# Designing an antibody Fv against a FadR family regulator

The target is a FadR family transcriptional regulator from Nordella sp. HKS 07, possibly just one domain of it.

Target sequence: MRQVSERTARKSKVKLQAIAGALQPVNAGVAQSVVEQILDLVRTGMLRSGDRLPSERELIEILNISRPSLREAIRALSTLGVVETHHGGGGLCHRP

Starting Fv, numbered sequentially along each chain: VH: QVQLVQSGAEVKKPGASVKVSCKASGYTSPYYSIHWVRQAPGQGLEWIGKIRPDDGETHFNQKFEDRATLTVDRSTSTVYMELSSLRSEDTAVYYCAKVEALGSAYWGQGTTVTVSS VL: DIQMTQSPSSLSASVGDRVTITCRTSGNILGLLAWYQQKPGKAPKLLIYNAKRLQDAVPSRFSGSGSGTDYTLTISSLQPEDFATYYCQHYFEPPLTFGGGTKVEIK

A model of the two together, with the target as the first chain:
Amino acid sequence: MRQVSERTARKSKVKLQAIAGALQPVNAGVAQSVVEQILDLVRTGMLRSGDRLPSERELIEILNISRPSLREAIRALSTLGVVETHHGGGGLCHRP
Amino acid sequence: QVQLVQSGAEVKKPGASVKVSCKASGYTSPYYSIHWVRQAPGQGLEWIGKIRPDDGETHFNQKFEDRATLTVDRSTSTVYMELSSLRSEDTAVYYCAKVEALGSAYWGQGTTVTVSS
Amino acid sequence: DIQMTQSPSSLSASVGDRVTITCRTSGNILGLLAWYQQKPGKAPKLLIYNAKRLQDAVPSRFSGSGSGTDYTLTISSLQPEDFATYYCQHYFEPPLTFGGGTKVEIK
Repeated sequence: MRQVSERTARKSKVKLQAIAGALQPVNAGVAQSVVEQILDLVRTGMLRSGDRLPSERELIEILNISRPSLREAIRALSTLGVVETHHGGGGLCHRP
Repeated sequence: QVQLVQSGAEVKKPGASVKVSCKASGYTSPYYSIHWVRQAPGQGLEWIGKIRPDDGETHFNQKFEDRATLTVDRSTSTVYMELSSLRSEDTAVYYCAKVEALGSAYWGQGTTVTVSS
Repeated sequence: DIQMTQSPSSLSASVGDRVTITCRTSGNILGLLAWYQQKPGKAPKLLIYNAKRLQDAVPSRFSGSGSGTDYTLTISSLQPEDFATYYCQHYFEPPLTFGGGTKVEIK
């Protein structure tokens, strides 16, 4: 059990880092560019069912975007059914 | 190839209900919604609501929320739209559409519902 | 509710013309917009999704662009089979409303 749990956690971290590396900074905090980038990750298969996205803090840094603009993008993706938030907003993942 | 086959035309009196079926065949993606859209004669397209067949989650246009019901029978891959308390202005062609999360959309042939005295 | 204002409501054009149809929204929809083509007696056919992505098997003369509240469908060289009515639709939040349509007619 412990070895399987550690291997699963390591695979999730590697996938998370790959997803984070595929994201690009946006100009001037445009929430639409964030939506476009995440939908493109799903379209190309980089982001798959159950995959986690970086945290809000990480996304703000990676994308060079304000927290309000990020929240706007995430809300739209959640309404679309592409992502879901877990309690406290700390975990985001592509819905199955 | 994805196909959506809808039930046949219906003639109803005011106050009645209608239940239109939409059966999906073929496979493209496991993650999709079935949307319902209507078009009155000579008019544009009007969104009624959607259902996600895998968990039954629904969303409605507020205009229809009190009268429309969407259900799914997973064993037959069939979605149903029921509209109650029909009025003459509900006369329209009713379409179902399979909308996959990321771009594919496939439409049924349409079901004509006529509401007249 | 997000209102969709589509213009023009109709236009006449010749084969080979460049056609531009616009869709303006009452609120920012973050590019969550589709373009549909509909011919009489037929179901709508998806052309463009997410404002700019071409649906499979749709000819490349169709393109979409836009951001925020302003979106455009362009047909670079109109063909005989393109005479139809075109609708935009947003899917930013329910209700997922359609524009009023643009009828493209032969000149």

All structures and outcomes here are computed predictions, and none has been tested in the lab.

## 1. VL p.Tyr91His and p.Phe92Tyr

Together, VL p.Tyr91His and p.Phe92Tyr appear to improve predicted binding. Both sit in CDR-L3. Tyr91 rests against target Leu80, which the smaller histidine only grazes. Tyr92 keeps the phenylalanine's contact with target Ala76, and its hydroxyl allows a hydrogen bond to target Arg75. That bond may help, but it does not persist in later models, and neither mutation is tested alone. This mutant becomes the parent sequence.

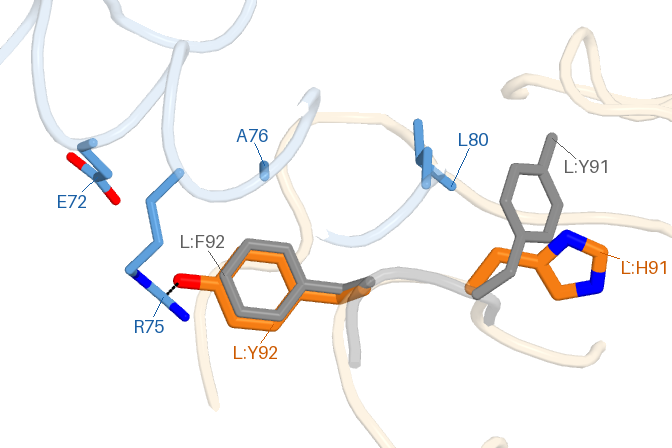
VL p.Tyr91His and p.Phe92Tyr near target Arg75, Ala76 and Leu80, with old side chains gray, new ones orange and target residues blue. Each close-up shows one of several predicted models, with close polar atoms joined by dashes; the description keeps to bonds found in a majority of the models.

## 2. VH p.Tyr31Met and p.Leu102Val

With VH p.Tyr31Met and p.Leu102Val, the binder's modelled hold on the target tightens. In CDR-H1, Tyr31 lies on target Pro96, whereas flexible methionine reaches target Val82 and His94. In CDR-H3, valine covers target Leu39, Val42 and Arg43 just as leucine does. VH Glu57 also regains a salt bridge with target Arg95. The credit cannot be divided, and both mutations are carried forward.

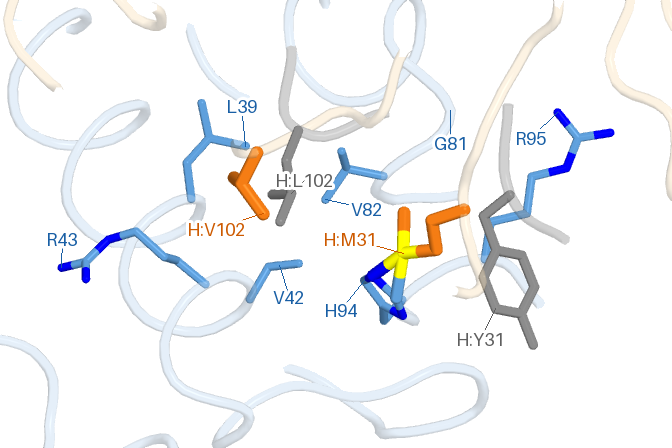
VH p.Tyr31Met and p.Leu102Val with target Leu39, Val42, Arg43, Val82 and His94.

## 3. VH p.Met31Phe

VH p.Met31Phe is worth a look because it hardly moves predicted binding. The ring trades target Val82 and His94 for Gly81 and Arg95, while the salt bridge to Arg95 passes from VH Glu57 to Asp54. This area seems to accept more than one arrangement. The parent sequence keeps Met31.

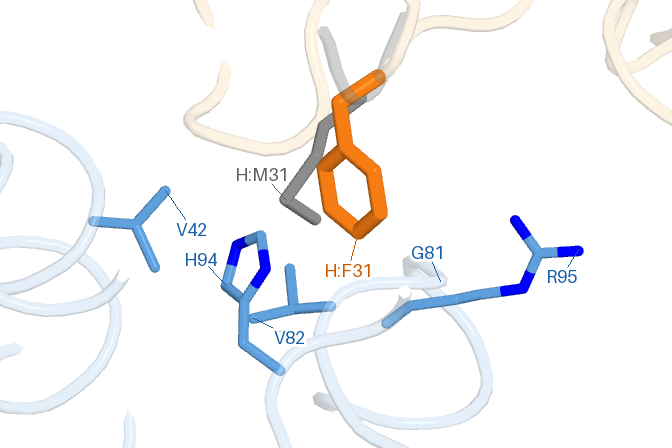
VH p.Met31Phe beside target Gly81, Val82, His94 and Arg95.

## 4. VH p.Glu57Asp

Introduce VH p.Glu57Asp and you get no real shift in predicted binding. The shorter acid in CDR-H2 loses the salt bridge to target Arg95, while VL Arg53 gains packing against target Arg43. Either the changes offset each other or the bridge contributes little. Glu57 stays.

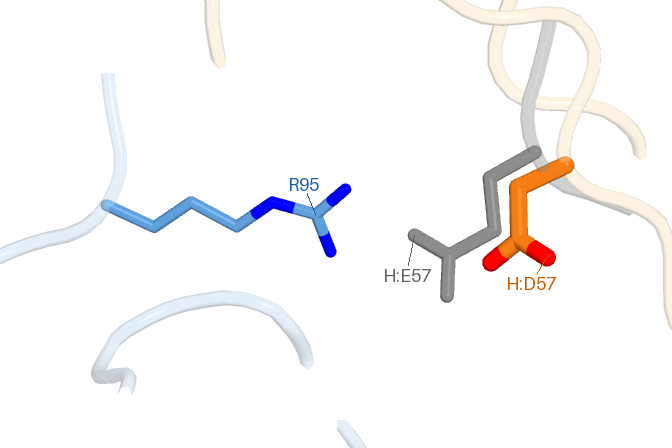
VH p.Glu57Asp and target Arg95.

## 5. VL p.Tyr49Leu

The binder with VL p.Tyr49Leu is predicted to be comparable to the parent sequence. This framework tyrosine only brushes target Arg43, so little seems lost when leucine makes no lasting contact. The mutation is not kept.

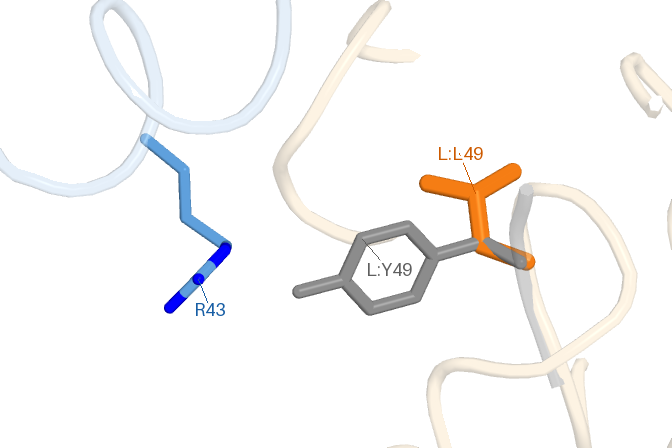
VL p.Tyr49Leu and target Arg43.

## 6. VL p.Leu30His

When VL p.Leu30His enters the parent sequence, predicted binding declines sharply. Leu30, in CDR-L1, nestles among target Ala31, Gln32, Val35 and Glu72. The mutant has no reliable modelled placement, so its contacts are unknown. A flat, polar ring may be a poor substitute for a branched hydrocarbon here. Leu30 stays.

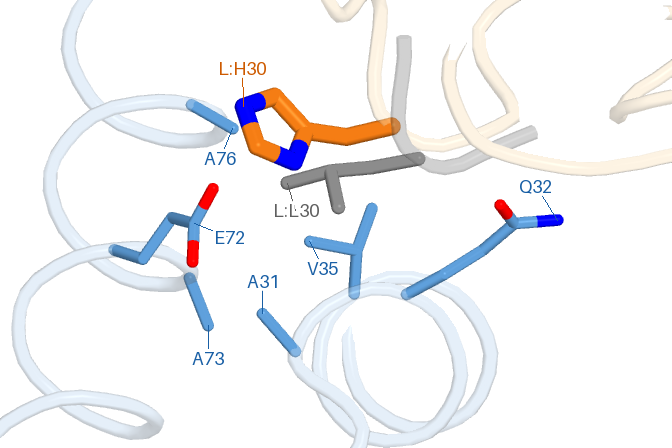
VL p.Leu30His among target Ala31, Gln32, Val35 and Glu72.

## 7. VH p.Glu57Asp and p.Val102Glu

Combined, VH p.Glu57Asp and p.Val102Glu appear to have little effect on predicted binding. Asp57 again lets go of target Arg95. Glu102 loses target Leu39 but still lies against Val42 and Arg43, without forming a salt bridge. Since p.Glu57Asp alone is about neutral, position 102 seems to tolerate a charge. Neither mutation is adopted.

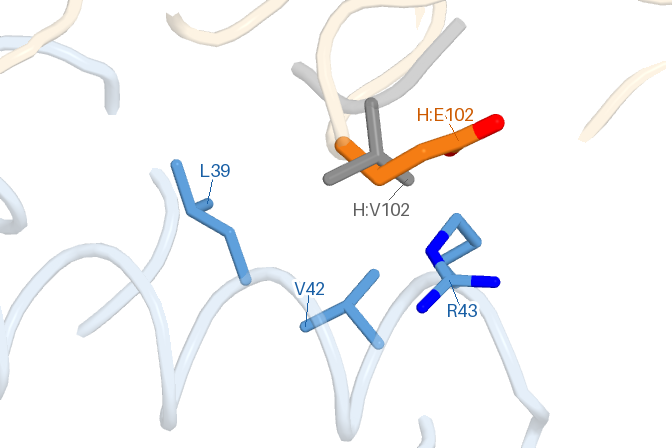
VH p.Val102Glu beside target Leu39, Val42 and Arg43.

## 8. VL p.Leu30Phe and p.Tyr92Arg

With VL p.Leu30Phe and p.Tyr92Arg, the predicted grip loosens. Phe30 gives up target Val35 and touches Ala76 instead. Arg92 retains target Ala76 and adds a hydrogen bond to Thr79. Meanwhile, VH Met31 loses target Val82 and VH Val102 loses target Leu39. The bulkier Phe30 may nudge the Fv out of register, but either mutation could be responsible. Both are dropped.

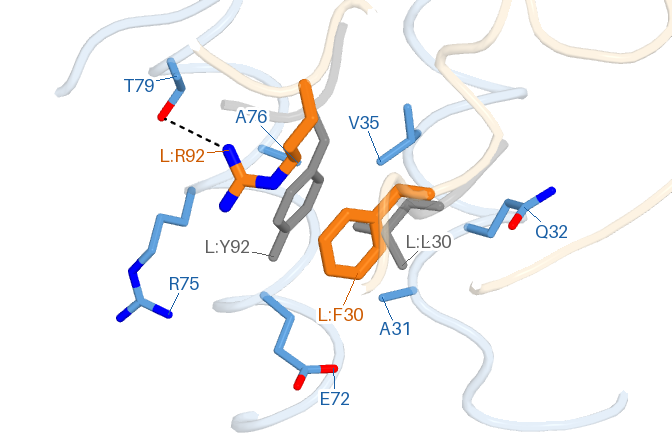
VL p.Leu30Phe and p.Tyr92Arg with target Val35, Glu72, Ala76 and Thr79.

## 9. VL p.Leu30Glu

VL p.Leu30Glu deserves a look because it severely impairs predicted binding. The Fv again has no dependable position on the target. Glutamate would put a negative charge where leucine meets nonpolar target Ala31 and Val35, close to acidic Glu72, which plausibly explains the result. The parent sequence stands.

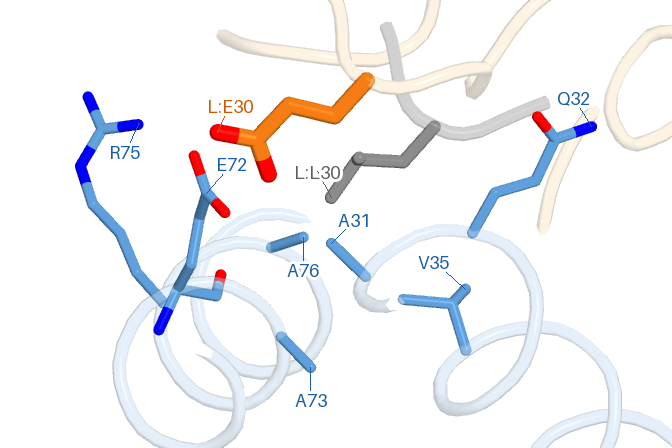
VL p.Leu30Glu near target Ala31, Val35 and Glu72.

## 10. VH p.Met31Trp and VL p.Leu30Pro

Introduce VH p.Met31Trp with VL p.Leu30Pro and the result is a steep decline in predicted binding, with no trustworthy arrangement of the complex. Tryptophan is much bulkier than the methionine lying on target Val82 and His94. Proline shortens the reach toward target Val35 and constrains the loop. Earlier mutants cast suspicion on VL position 30, though tryptophan may contribute. Neither is retained.

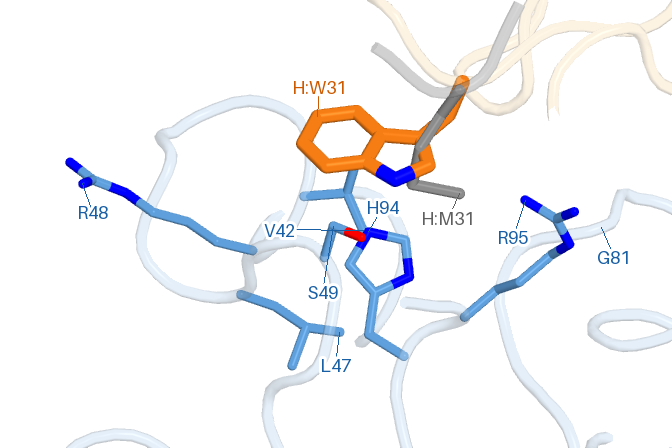
VH p.Met31Trp near target Val42, Gly81, His94 and Arg95.

## 11. VH p.Ala101Ile

The binder with VH p.Ala101Ile is predicted to be stronger than the parent sequence. In CDR-H3, alanine scarcely reaches target Leu39 and Val82. Isoleucine settles against target Gly81 and Val82, probably filling spare room with nonpolar surface. Around it, VH Met31 shifts from target Val82 to Pro96, VH Val102 releases target Leu39, and VL Arg53 gains packing on target Arg43. This mutant is the new parent sequence.

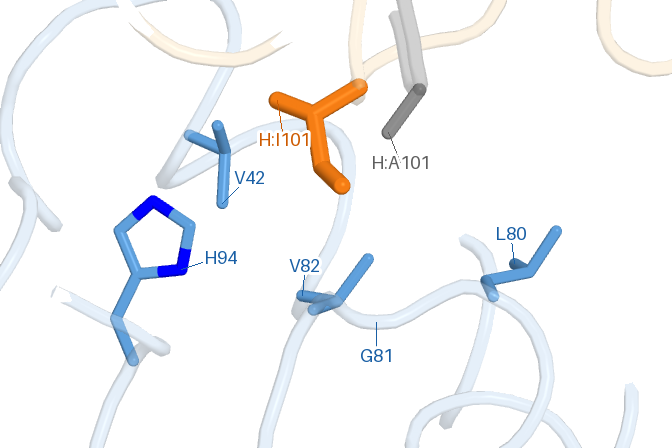
VH p.Ala101Ile with target Leu80, Gly81 and Val82.

## 12. VL p.Gly31Ser

When VL p.Gly31Ser is introduced, predicted binding falls steeply. This CDR-L1 glycine hydrogen-bonds to target Gln32 through its backbone. Serine also bonds to Gln32 and presses against it, but the backbone bonds from VL framework Gly66 and Gly68 to that glutamine disappear. VH Met31 loses target Pro96 too. Even a small side chain seems to crowd this close fit, so Gly31 stays.

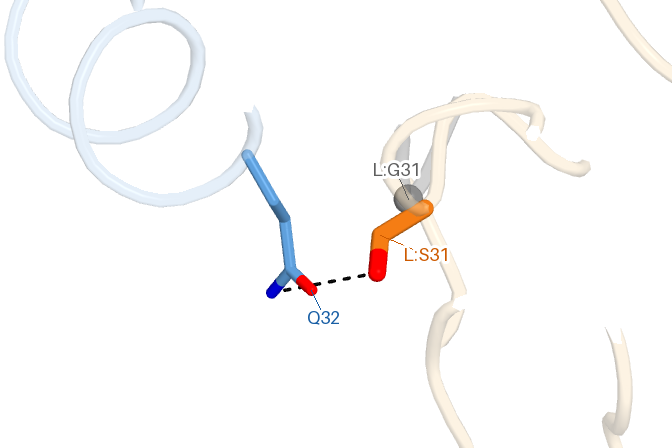
VL p.Gly31Ser and target Gln32.

## 13. VL p.Arg53Ala and p.His91Arg

Together, VL p.Arg53Ala and p.His91Arg appear to impair predicted binding. Arg53, in CDR-L2, forms a salt bridge with target Asp40 and lies along target Arg43 despite their like charges. Alanine does neither. Arg91, like histidine, only skims target Leu80. The lost Arg53 contacts are the likelier cause, although the pairing leaves that open. Both mutations are discarded.

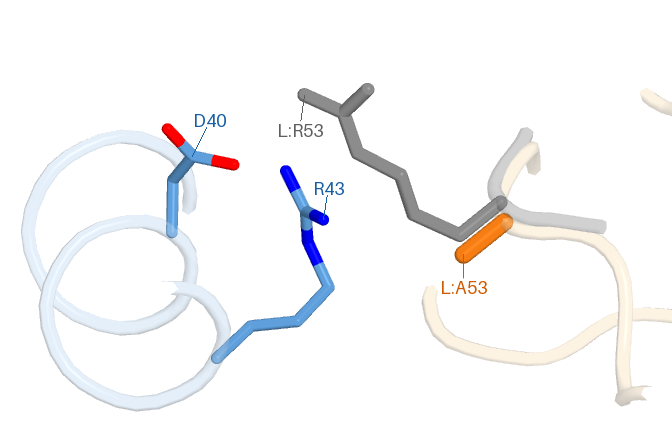
VL p.Arg53Ala with target Asp40 and Arg43.

## 14. VL p.Tyr49Trp

With VL p.Tyr49Trp, the modelled hold weakens. In the current parent sequence, Tyr49 rests on target Arg43, but tryptophan finds no stable contact. VL Arg53 also loses its packing on Arg43, and VH Ile101 leaves target Gly81. Leucine was tolerated in an earlier parent, so the larger ring may be disturbing its neighbors. Tyr49 remains.

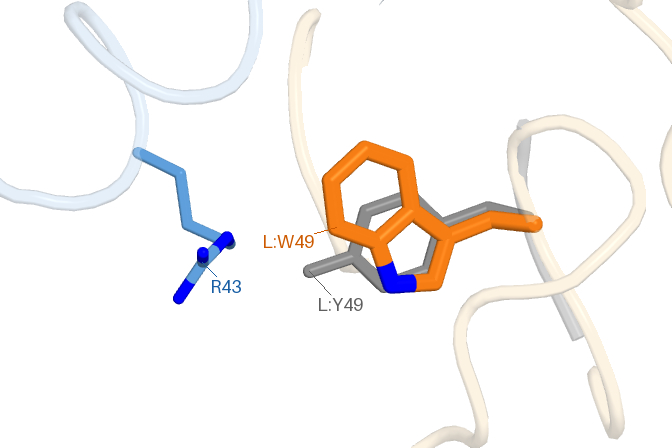
VL p.Tyr49Trp and target Arg43.

## 15. VL p.Leu30Gln

VL p.Leu30Gln is worth examining because it greatly weakens predicted binding. Glutamine hydrogen-bonds to the backbone of target Gln32 and touches Ala76, but abandons leucine's packing, including on Val35. VH Ile101 slides from target Gly81 and Val82 to Val42, and VH Met31 loses target Pro96. The new bond apparently cannot replace a snug nonpolar fit. The mutation is not kept.

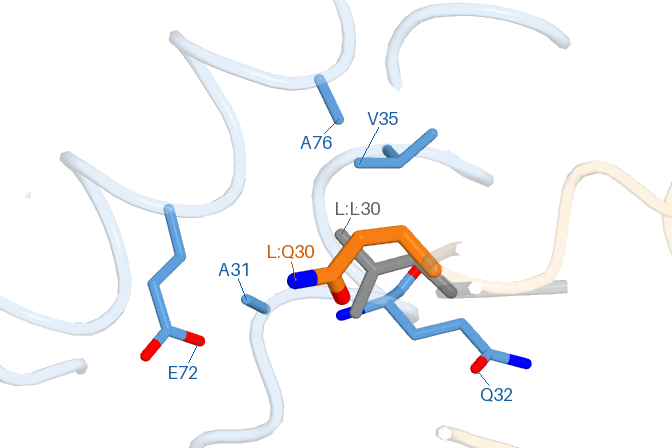
VL p.Leu30Gln among target Ala31, Gln32, Val35, Glu72 and Ala76.

## 16. VH p.Arg52Pro and VL p.Leu32Asn

Introduce VH p.Arg52Pro and VL p.Leu32Asn and you get a large drop in predicted binding, with no reliable placement of the Fv. Arg52, in CDR-H2, lies against target Arg95, and proline could distort its loop. Leu32, in CDR-L1, covers target Val35 and Leu80, an oily surface unlikely to suit asparagine. Either could be the cause, and neither is kept.

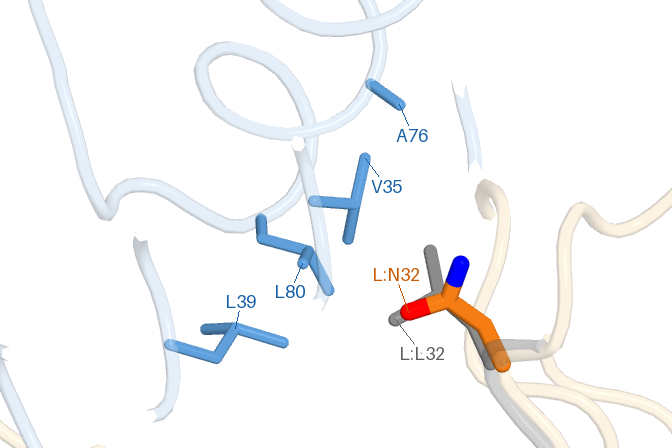
VL p.Leu32Asn, overlaid on the earlier design's pose, with target Val35, Leu39, Ala76 and Leu80.

## The final design

Mutant 11 is the best overall, with a confidently modelled interface and far better predicted binding than the starting Fv. It carries VH p.Tyr31Met, p.Ala101Ile and p.Leu102Val, plus VL p.Tyr91His and p.Phe92Tyr.

Final sequence: VH: QVQLVQSGAEVKKPGASVKVSCKASGYTSPMYSIHWVRQAPGQGLEWIGKIRPDDGETHFNQKFEDRATLTVDRSTSTVYMELSSLRSEDTAVYYCAKVEIVGSAYWGQGTTVTVSS VL: DIQMTQSPSSLSASVGDRVTITCRTSGNILGLLAWYQQKPGKAPKLLIYNAKRLQDAVPSRFSGSGSGTDYTLTISSLQPEDFATYYCQHHYEPPLTFGGGTKVEIK

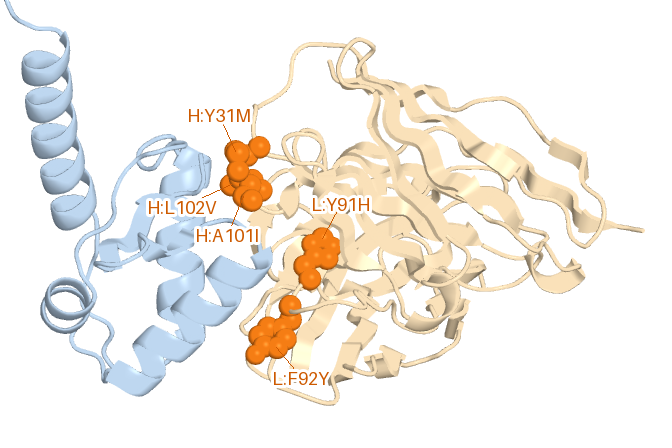
The final complex, with the target pale blue, the binder pale orange and side chains that differ from the start as orange spheres.

## What this target wants

Above all, the predictions favor an intact CDR-L1. VL Leu30 and Leu32 supply aliphatic side chains for the surface around target Val35, while VL Gly31 leaves room for target Gln32 to bond with the binder's backbone, including Gly66 and Gly68.

On VH, they favor a branched nonpolar residue at 101 against target Gly81 and Val82. Isoleucine here is the only gain traced to a single mutation. VH positions 31, 57 and 102 look more forgiving.

The favored design also pairs VL Lys52 and Arg53 with target Glu36 and Asp40, and rests VL Tyr49 on target Arg43. Target Arg95 finds a VH acid, finally Asp55, though the partner varies.

The predictions argue against polar or charged residues at VL 30, even a small side chain at VL 31 and tryptophan at VL 49. Less certainly, they discourage removing VL Arg53 or making VL 32 polar. Above all, avoid buying a new hydrogen bond at the cost of the existing fit around target Gln32 and Val35.